Tuning a nanobody against a calcium uniporter protein

The target is a calcium uniporter protein from Obtectomera, or possibly one domain of it: MFYSLVPEVSVTYRRGLPVITVPLPSRRERCRFTLRPVSQTVGDLLEQVKAEDRGVERAVALAADERVRIASSDTVESLLENDFRLLINDIEYYVKSPTQVCTLVI

The starting binder is a 113-residue nanobody: DVQLQASGGGSVQAGGSLRLSCVASQNIDDFAFMGWYRQVPGSQRERVALISSDDTSYAGSVEGRFTISRDNAKNSIYLQMNNLKPEDSAVYYCRALGYGSYWGQGTQVTVSS

In silico complex, binder last:
Amino acid sequence: MFYSLVPEVSVTYRRGLPVITVPLPSRRERCRFTLRPVSQTVGDLLEQVKAEDRGVERAVALAADERVRIASSDTVESLLENDFRLLINDIEYYVKSPTQVCTLVI
Amino acid sequence: DVQLQASGGGSVQAGGSLRLSCVASQNIDDFAFMGWYRQVPGSQRERVALISSDDTSYAGSVEGRFTISRDNAKNSIYLQMNNLKPEDSAVYYCRALGYGSYWGQGTQVTVSS
């Protein structure tokens, strides 16, 4: 029995805008997604991810707390308040919130 | 470290207006967004209005009555609050999100019937 690794994604900033950089199924390099937290919804972000790579059949945002639901109508601003998980097909990515100033040492 | 200084709160009769100001200690172009939140004792802090370089958003309860704006030259954001209602009474907090989340000290808004 083995366990899948849960890769981490950090929110970085380019020109004041938050950016996530994630692997996609049909791409060799990680893809950069610039977020617009004030006007963009979670649903808009997930559609942007699916539009970037036709190999993405399913994209879902999940709260880090399994008992909490994230709605597609929630703003990206509210999504960034806490850590969350981004599921792309069968692969889950842990996205660290910029609201927590925490340095992980690997 | 980022410092945010909020001001402009006070007491006003229902239907009146107030303008809140928040001055940041650094260039506000470096934040993903800034905004105003409010809190009534015993309740969670709630989002009122957010602003980025090119977008704004409002809580449904204030849309059409409140206007958020920014002045990059003054490193400031503002909240124009019109047609105030007693339920708008709260402590208002300025916030900036960038590398980290930063909060100003609250400013009290009290709206009397």
């Amino acid at each position: 029995m083995f366990y899948s690794l849960v890769p981490e994604v950090s929110v970085t900033y380019r020109r004041g805008l938050p950016v996530i950089t994630v692997p996609l199924p049909s791409r060799r390099e990680r893809c950069r997604f610039t977020l617009r937290p004030v006007s963009q919804t979670v649903g808009d972000l997930l559609e942007q991810v699916k539009a970037e790579d036709r190999g993405v059949e399913r994209a879902v945002a999940l709260a880090a707390d399994e008992r909490v639901r994230i709605a597609s109508s929630d703003t990206v601003e509210s999504l960034l308040e806490n850590d969350f998980r981004l599921l792309i097909n069968d692969i889950e990515y842990y996205v660290k919130s910029p609201t927590q100033v925490c340095t992980l040492v690997i | 470290d980022v410092q945010l200084q909020a001001s402009g709160g006070g007491s006003v009769q229902a239907g009146g207006s107030l303008r809140l100001s928040c001055v940041a200690s650094q260039n506000i172009d470096d934040f993903a967004f800034m905004g105003w939140y409010r809190q009534v004792p015993g309740s969670q802090r709630e989002r009122v209005a957010l602003i980025s370089s090119d977008d704004t958003s409002y809580a449904g309860s204030v849309e059409g009555r409140f206007t958020i704006s920014r002045d990059n030259a003054k490193n400031s954001i503002y909240l124009q609050m019109n047609n105030l209602k007693p339920e708008d009474s709260a402590v208002y907090y300025c916030r900036a999100l960038g590398y980290g989340s930063y909060w100003g000290q609250g400013t009290q808004v009290t709206v009397s019937s």

All structures and binding effects here are computed, and none has been measured. Residues are numbered sequentially along each chain, not by an antibody scheme.

The target site combines nonpolar surface at strand residues Y13 and P18, a loop running from R36 to S39, a helix bearing acidic E77 and E81, and a further loop at P98 and T99. The nanobody starts with CDR1 against Y13 and P18, CDR2 along the R36 loop, and CDR3 reaching Y13, the helix and P98. Each design is compared with the parent sequence, meaning the best one so far.

1. The variant with F to Y at position 31 and Y to E at position 99 is predicted to bind more tightly than the parent sequence. Either ring at 31 only grazes target G16, and glutamate at 99 rests against target Y13 as tyrosine did. Binder L97 loses its contact with target T99. These contacts do not explain the gain, but both mutations are carried forward.

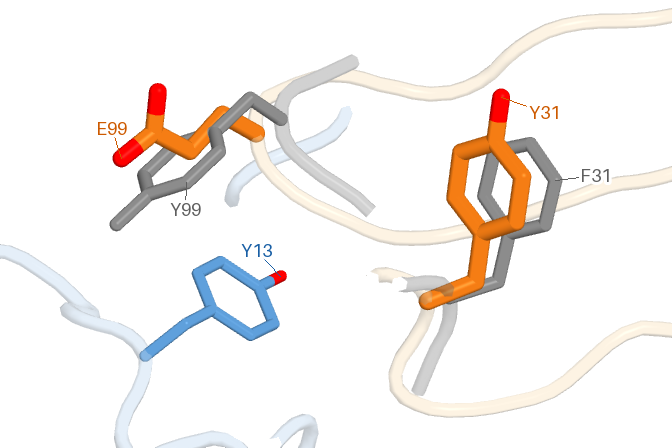
Y to E at position 99 and F to Y at position 31, with old side chains gray, new ones orange and target Y13 blue. Each close-up shows one of several predicted models, with close polar atoms joined by dashes; only those that persist from model to model count as bonds in the text.

2. Carrying F to K at position 33 and D to G at position 54, the binder is expected to bind far worse. In the parent, F33 lies against target P37, V38 and E77, while D54 forms a salt bridge with target R36. The variant cannot be placed reliably, but losing an aromatic surface and a charge pair together is a plausible cause.

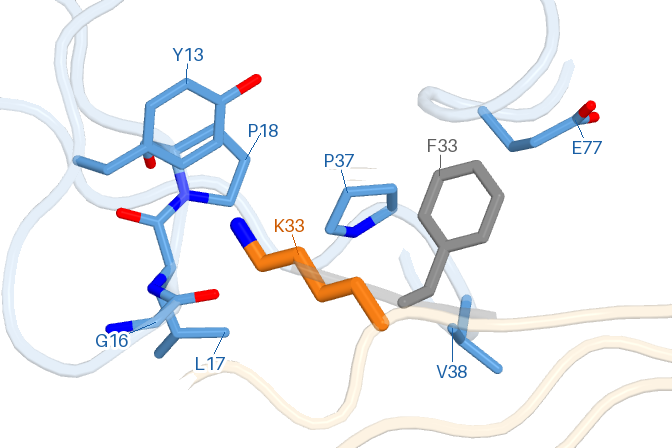
F to K at position 33, laid onto the parent's pose, with target residues including P37, V38 and E77.

3. With D to E at position 55 and G to Y at position 98, predicted affinity falls. Binder D55 hydrogen-bonds to target S39, and the backbone of G98 to target Y13. The new contacts are uncertain. A longer acid may overshoot the serine, or tyrosine may disfavor a backbone shape that glycine adopts easily.

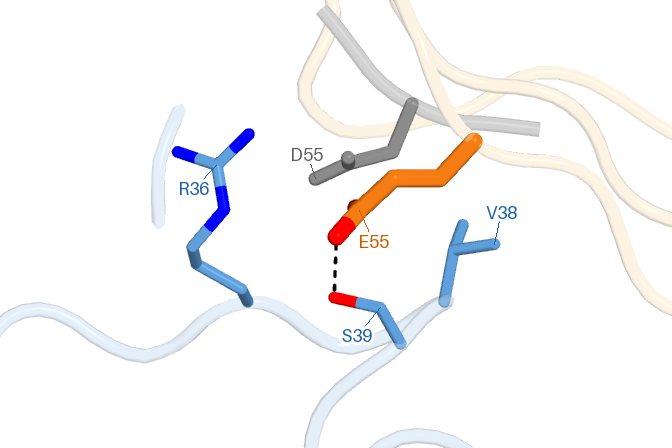
D to E at position 55, with target R36, V38 and S39.

4. The binder is changed by Y to F at position 31 and G to K at position 100, and modelled binding weakens. The parent's Y31 and G100 only brush target G16 and P98, respectively. With no dependable pose for the variant, those light contacts leave the loss unexplained.

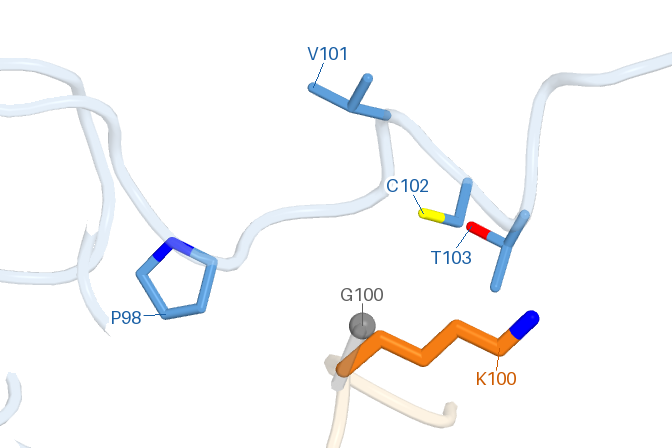
G to K at position 100, with target P98, V101, C102 and T103.

5. The design with Y to L at position 31 and S to I at position 57 is predicted to bind less tightly than the parent sequence. The binder's small S57 sits against target V38, where a branched isoleucine might be crowded. The variant's placement is unresolved, however, and losing the ring at 31 could also matter.

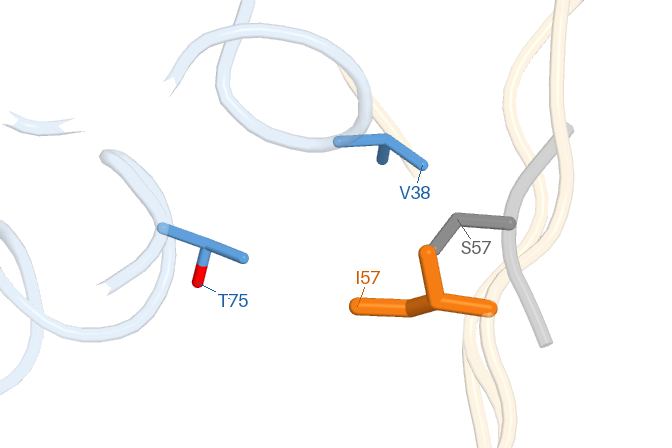
S to I at position 57, with target V38 and T75.

6. Carrying S to D at position 57 and L to Q at position 97, the binder is computed to bind much worse. The original residues lean on target V38 and P98, respectively, both nonpolar. No trustworthy pose emerges, but pressing a charged aspartate against valine could cost it favorable contact with water.

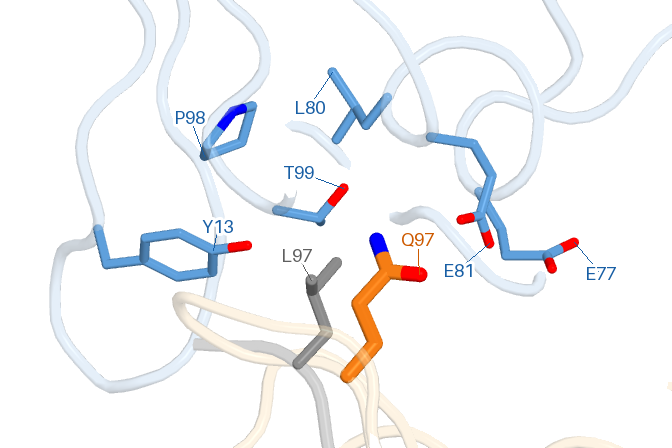
L to Q at position 97, with target residues including L80, P98 and T99.

7. For Y to W at position 31 with T to I at position 56, expected affinity drops. Both parent residues are peripheral, Y31 skimming target G16 and T56 skimming target V38. The bulkier variant has no clear binding pose, and the contacts offer no explanation.

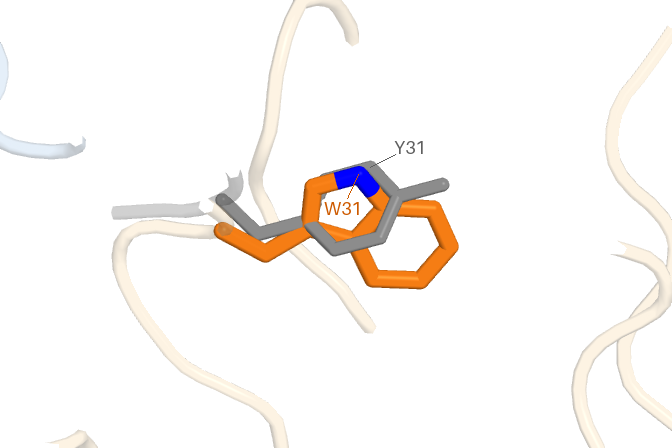
Y to W at position 31, with no target residue near enough to draw.

8. The mutations are A to V at position 32 and L to F at position 97, and the prediction is essentially no net effect. Valine keeps target Y13 and P18 and adds P37, but loses a backbone hydrogen bond to target G16. Phenylalanine trades target P98 for L80 and T99, while binder S57 gains a hydrogen bond to the backbone of target V38. Gains and losses may cancel, and the parent sequence stays.

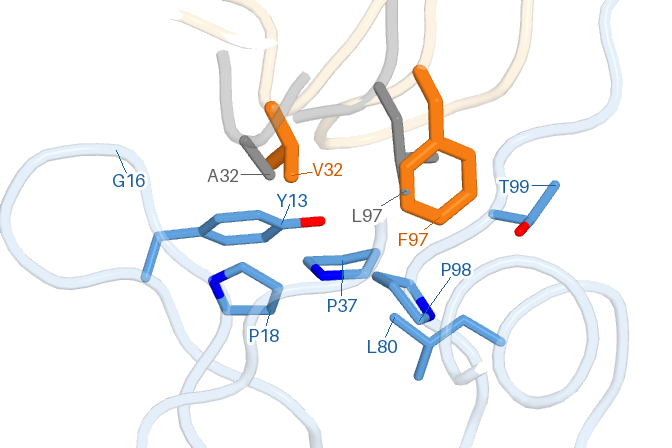
A to V at position 32 and L to F at position 97, with target residues including Y13, P18, P37, L80 and T99.

9. The variant with I to Y at position 51 and S to H at position 53 is predicted to bind far more tightly. Serine had no steady contact, whereas histidine lies against target G16 and L17 and hydrogen-bonds through its backbone to target R36. Position 51 still only grazes target V38, so histidine is the likelier contributor, though it is not tested alone. Nearby, binder S52 replaces F33 against target V38, D55 takes over the R36 salt bridge from D54, and binder Y37 loses its hydrogen bond to target E77. Both mutations are kept.

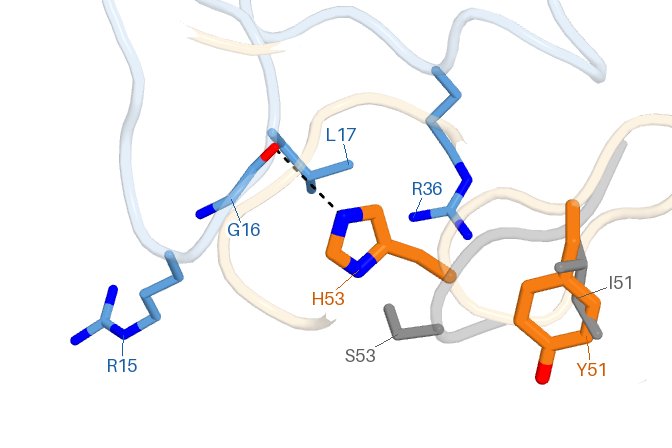
S to H at position 53 and I to Y at position 51, with target R15, G16, L17 and R36.

10. Carrying T to V at position 56 and R to K at position 95, the binder is expected to bind worse. Position 56 remains marginal to target V38, and lysine preserves the salt bridge with target E81. Binder H53, however, loses its backbone hydrogen bond to target R36, which may account for the decline.

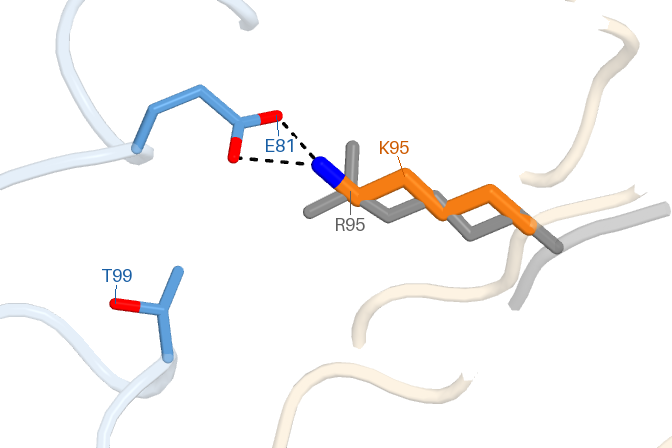
R to K at position 95, with target E81 and T99.

11. With L to I at position 50 and G to P at position 98, computed affinity falls sharply. Binder L50 spans target V38 and E77, and G98 bonds to target Y13. The variant's pose is uncertain, but proline restricts the backbone and lacks an amide hydrogen, while isoleucine branches closer to the backbone than leucine. Either could spoil the fit.

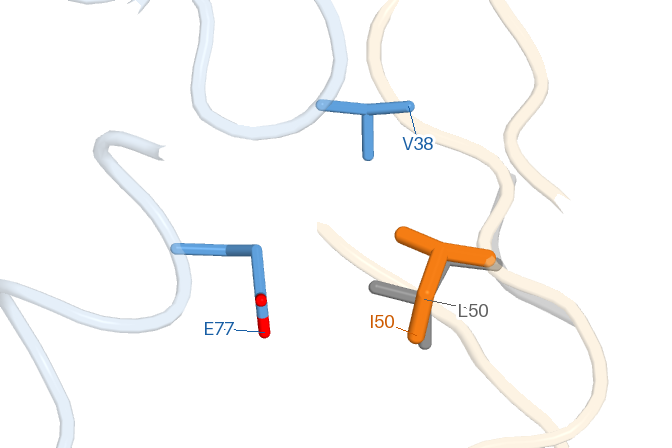
L to I at position 50, laid onto the parent's pose, with target V38 and E77.

12. The binder is changed by L to Q at position 50 and D to G at position 55, and predicted binding is severely impaired. Glutamine brings a polar group to where leucine met target V38. Glycine removes the carboxylate that engaged target R36 and S39. Both could hurt, although no reliable structure shows how.

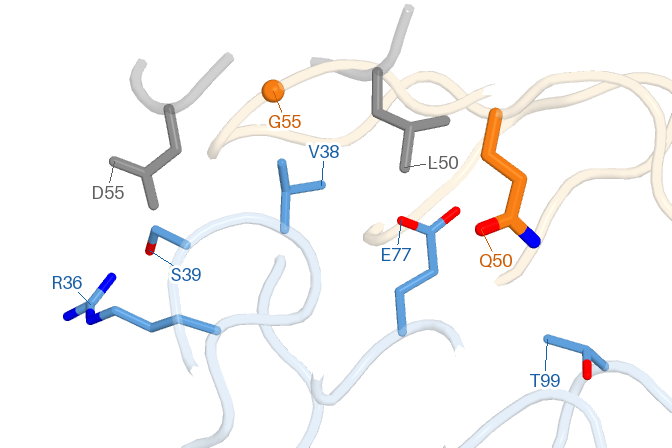
D to G at position 55 and L to Q at position 50, with target residues including R36, V38, S39 and E77.

13. The design with T to V at position 56 and R to N at position 95 is predicted to bind much less tightly than the parent sequence. It has no settled pose. It differs from design 10 only at 95, so asparagine fares worse there than lysine, probably because a short, neutral side chain cannot form the salt bridge with target E81.

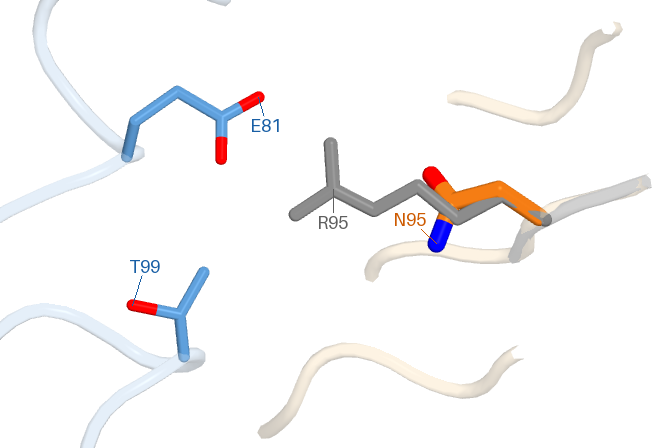
R to N at position 95, laid onto the parent's pose, with target E81 and T99.

14. Carrying D to E at position 55 and G to E at position 98, the binder is modelled as binding far worse. The parent's D55 engages target R36, V38 and S39, and its G98 bonds to target Y13. The replacements cannot be placed with confidence. As in design 3, the cause could be the longer acid, the lost glycine or both.

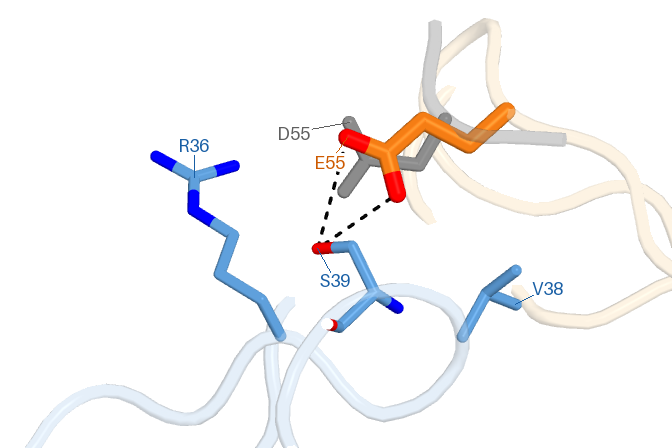
D to E at position 55, shown beside target R36, V38 and S39.

15. For L to K at position 97 with S to D at position 101, predicted affinity rises. Leucine touched target P98 and T99, while lysine lies against target L80 and hydrogen-bonds to T99, a setting that seems to suit a long chain with a polar tip. Binder H53 also gains a hydrogen bond to the backbone of target R15. Position 101 gives up contact with target T99 and puts a negative charge near target E81, so the gain may come despite the aspartate. Both mutations are carried forward.

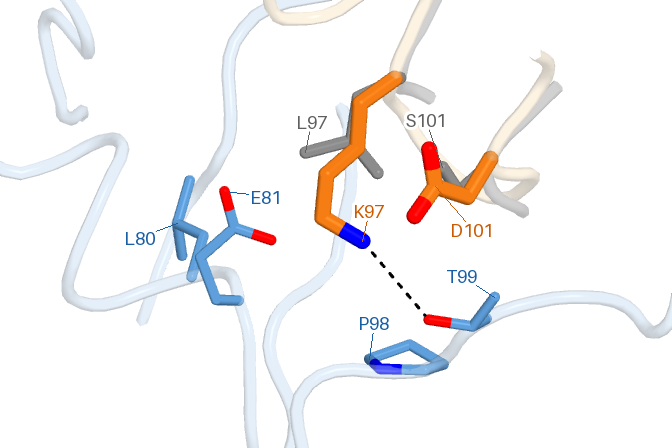
L to K at position 97 and S to D at position 101, with target L80, E81, P98 and T99.

16. The mutations are Y to F at position 51 and K to D at position 97, and a large loss of binding is predicted. Binder Y51 hardly meets target V38, whereas K97 engages target L80 and T99. The new arrangement is uncertain, but aspartate may be too short for those contacts and may be repelled by target E81.

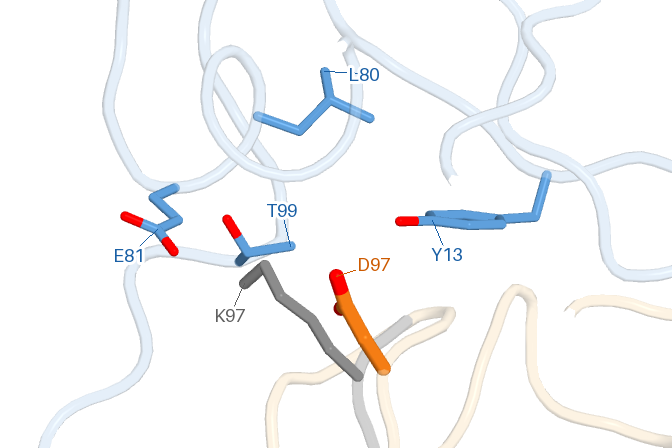
K to D at position 97, with target Y13, L80, E81 and T99.

The best sequence overall is design 15: DVQLQASGGGSVQAGGSLRLSCVASQNIDDYAFMGWYRQVPGSQRERVALYSHDDTSYAGSVEGRFTISRDNAKNSIYLQMNNLKPEDSAVYYCRAKGEGDYWGQGTQVTVSS

Its mutations leave Y31, Y51, H53, K97, E99 and D101 in the binder. It is predicted to bind far better than the starting nanobody, with moderate confidence in the modelled interface.

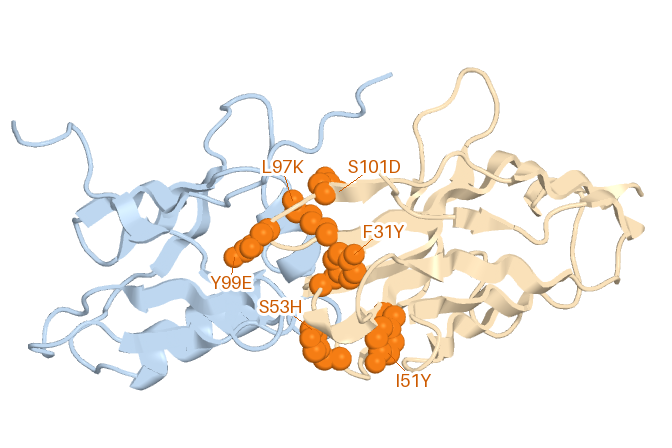
The final complex, with the target pale blue, the binder pale orange and side chains that differ from the start as orange spheres.

What does this target want from a binder? In CDR2, the predictions favor leucine at 50 against target V38 and E77, histidine at 53 reaching target R15 to L17, and a short acid at 55 for target R36 and S39. In CDR1, they favor a small nonpolar residue at 32 against target Y13 and P18, and keeping the aromatic ring at 33. In CDR3, they favor a positive charge at 95, preferably arginine, for target E81, lysine at 97 for target L80 and T99, and glycine at 98 beside target Y13.

The predictions argue against removing the charge at 95, lengthening or removing the acid at 55, replacing the glycine at 98, enlarging the serine at 57, or putting an acid at 97. Because the mutations come in pairs, most of these single-position preferences remain inferences.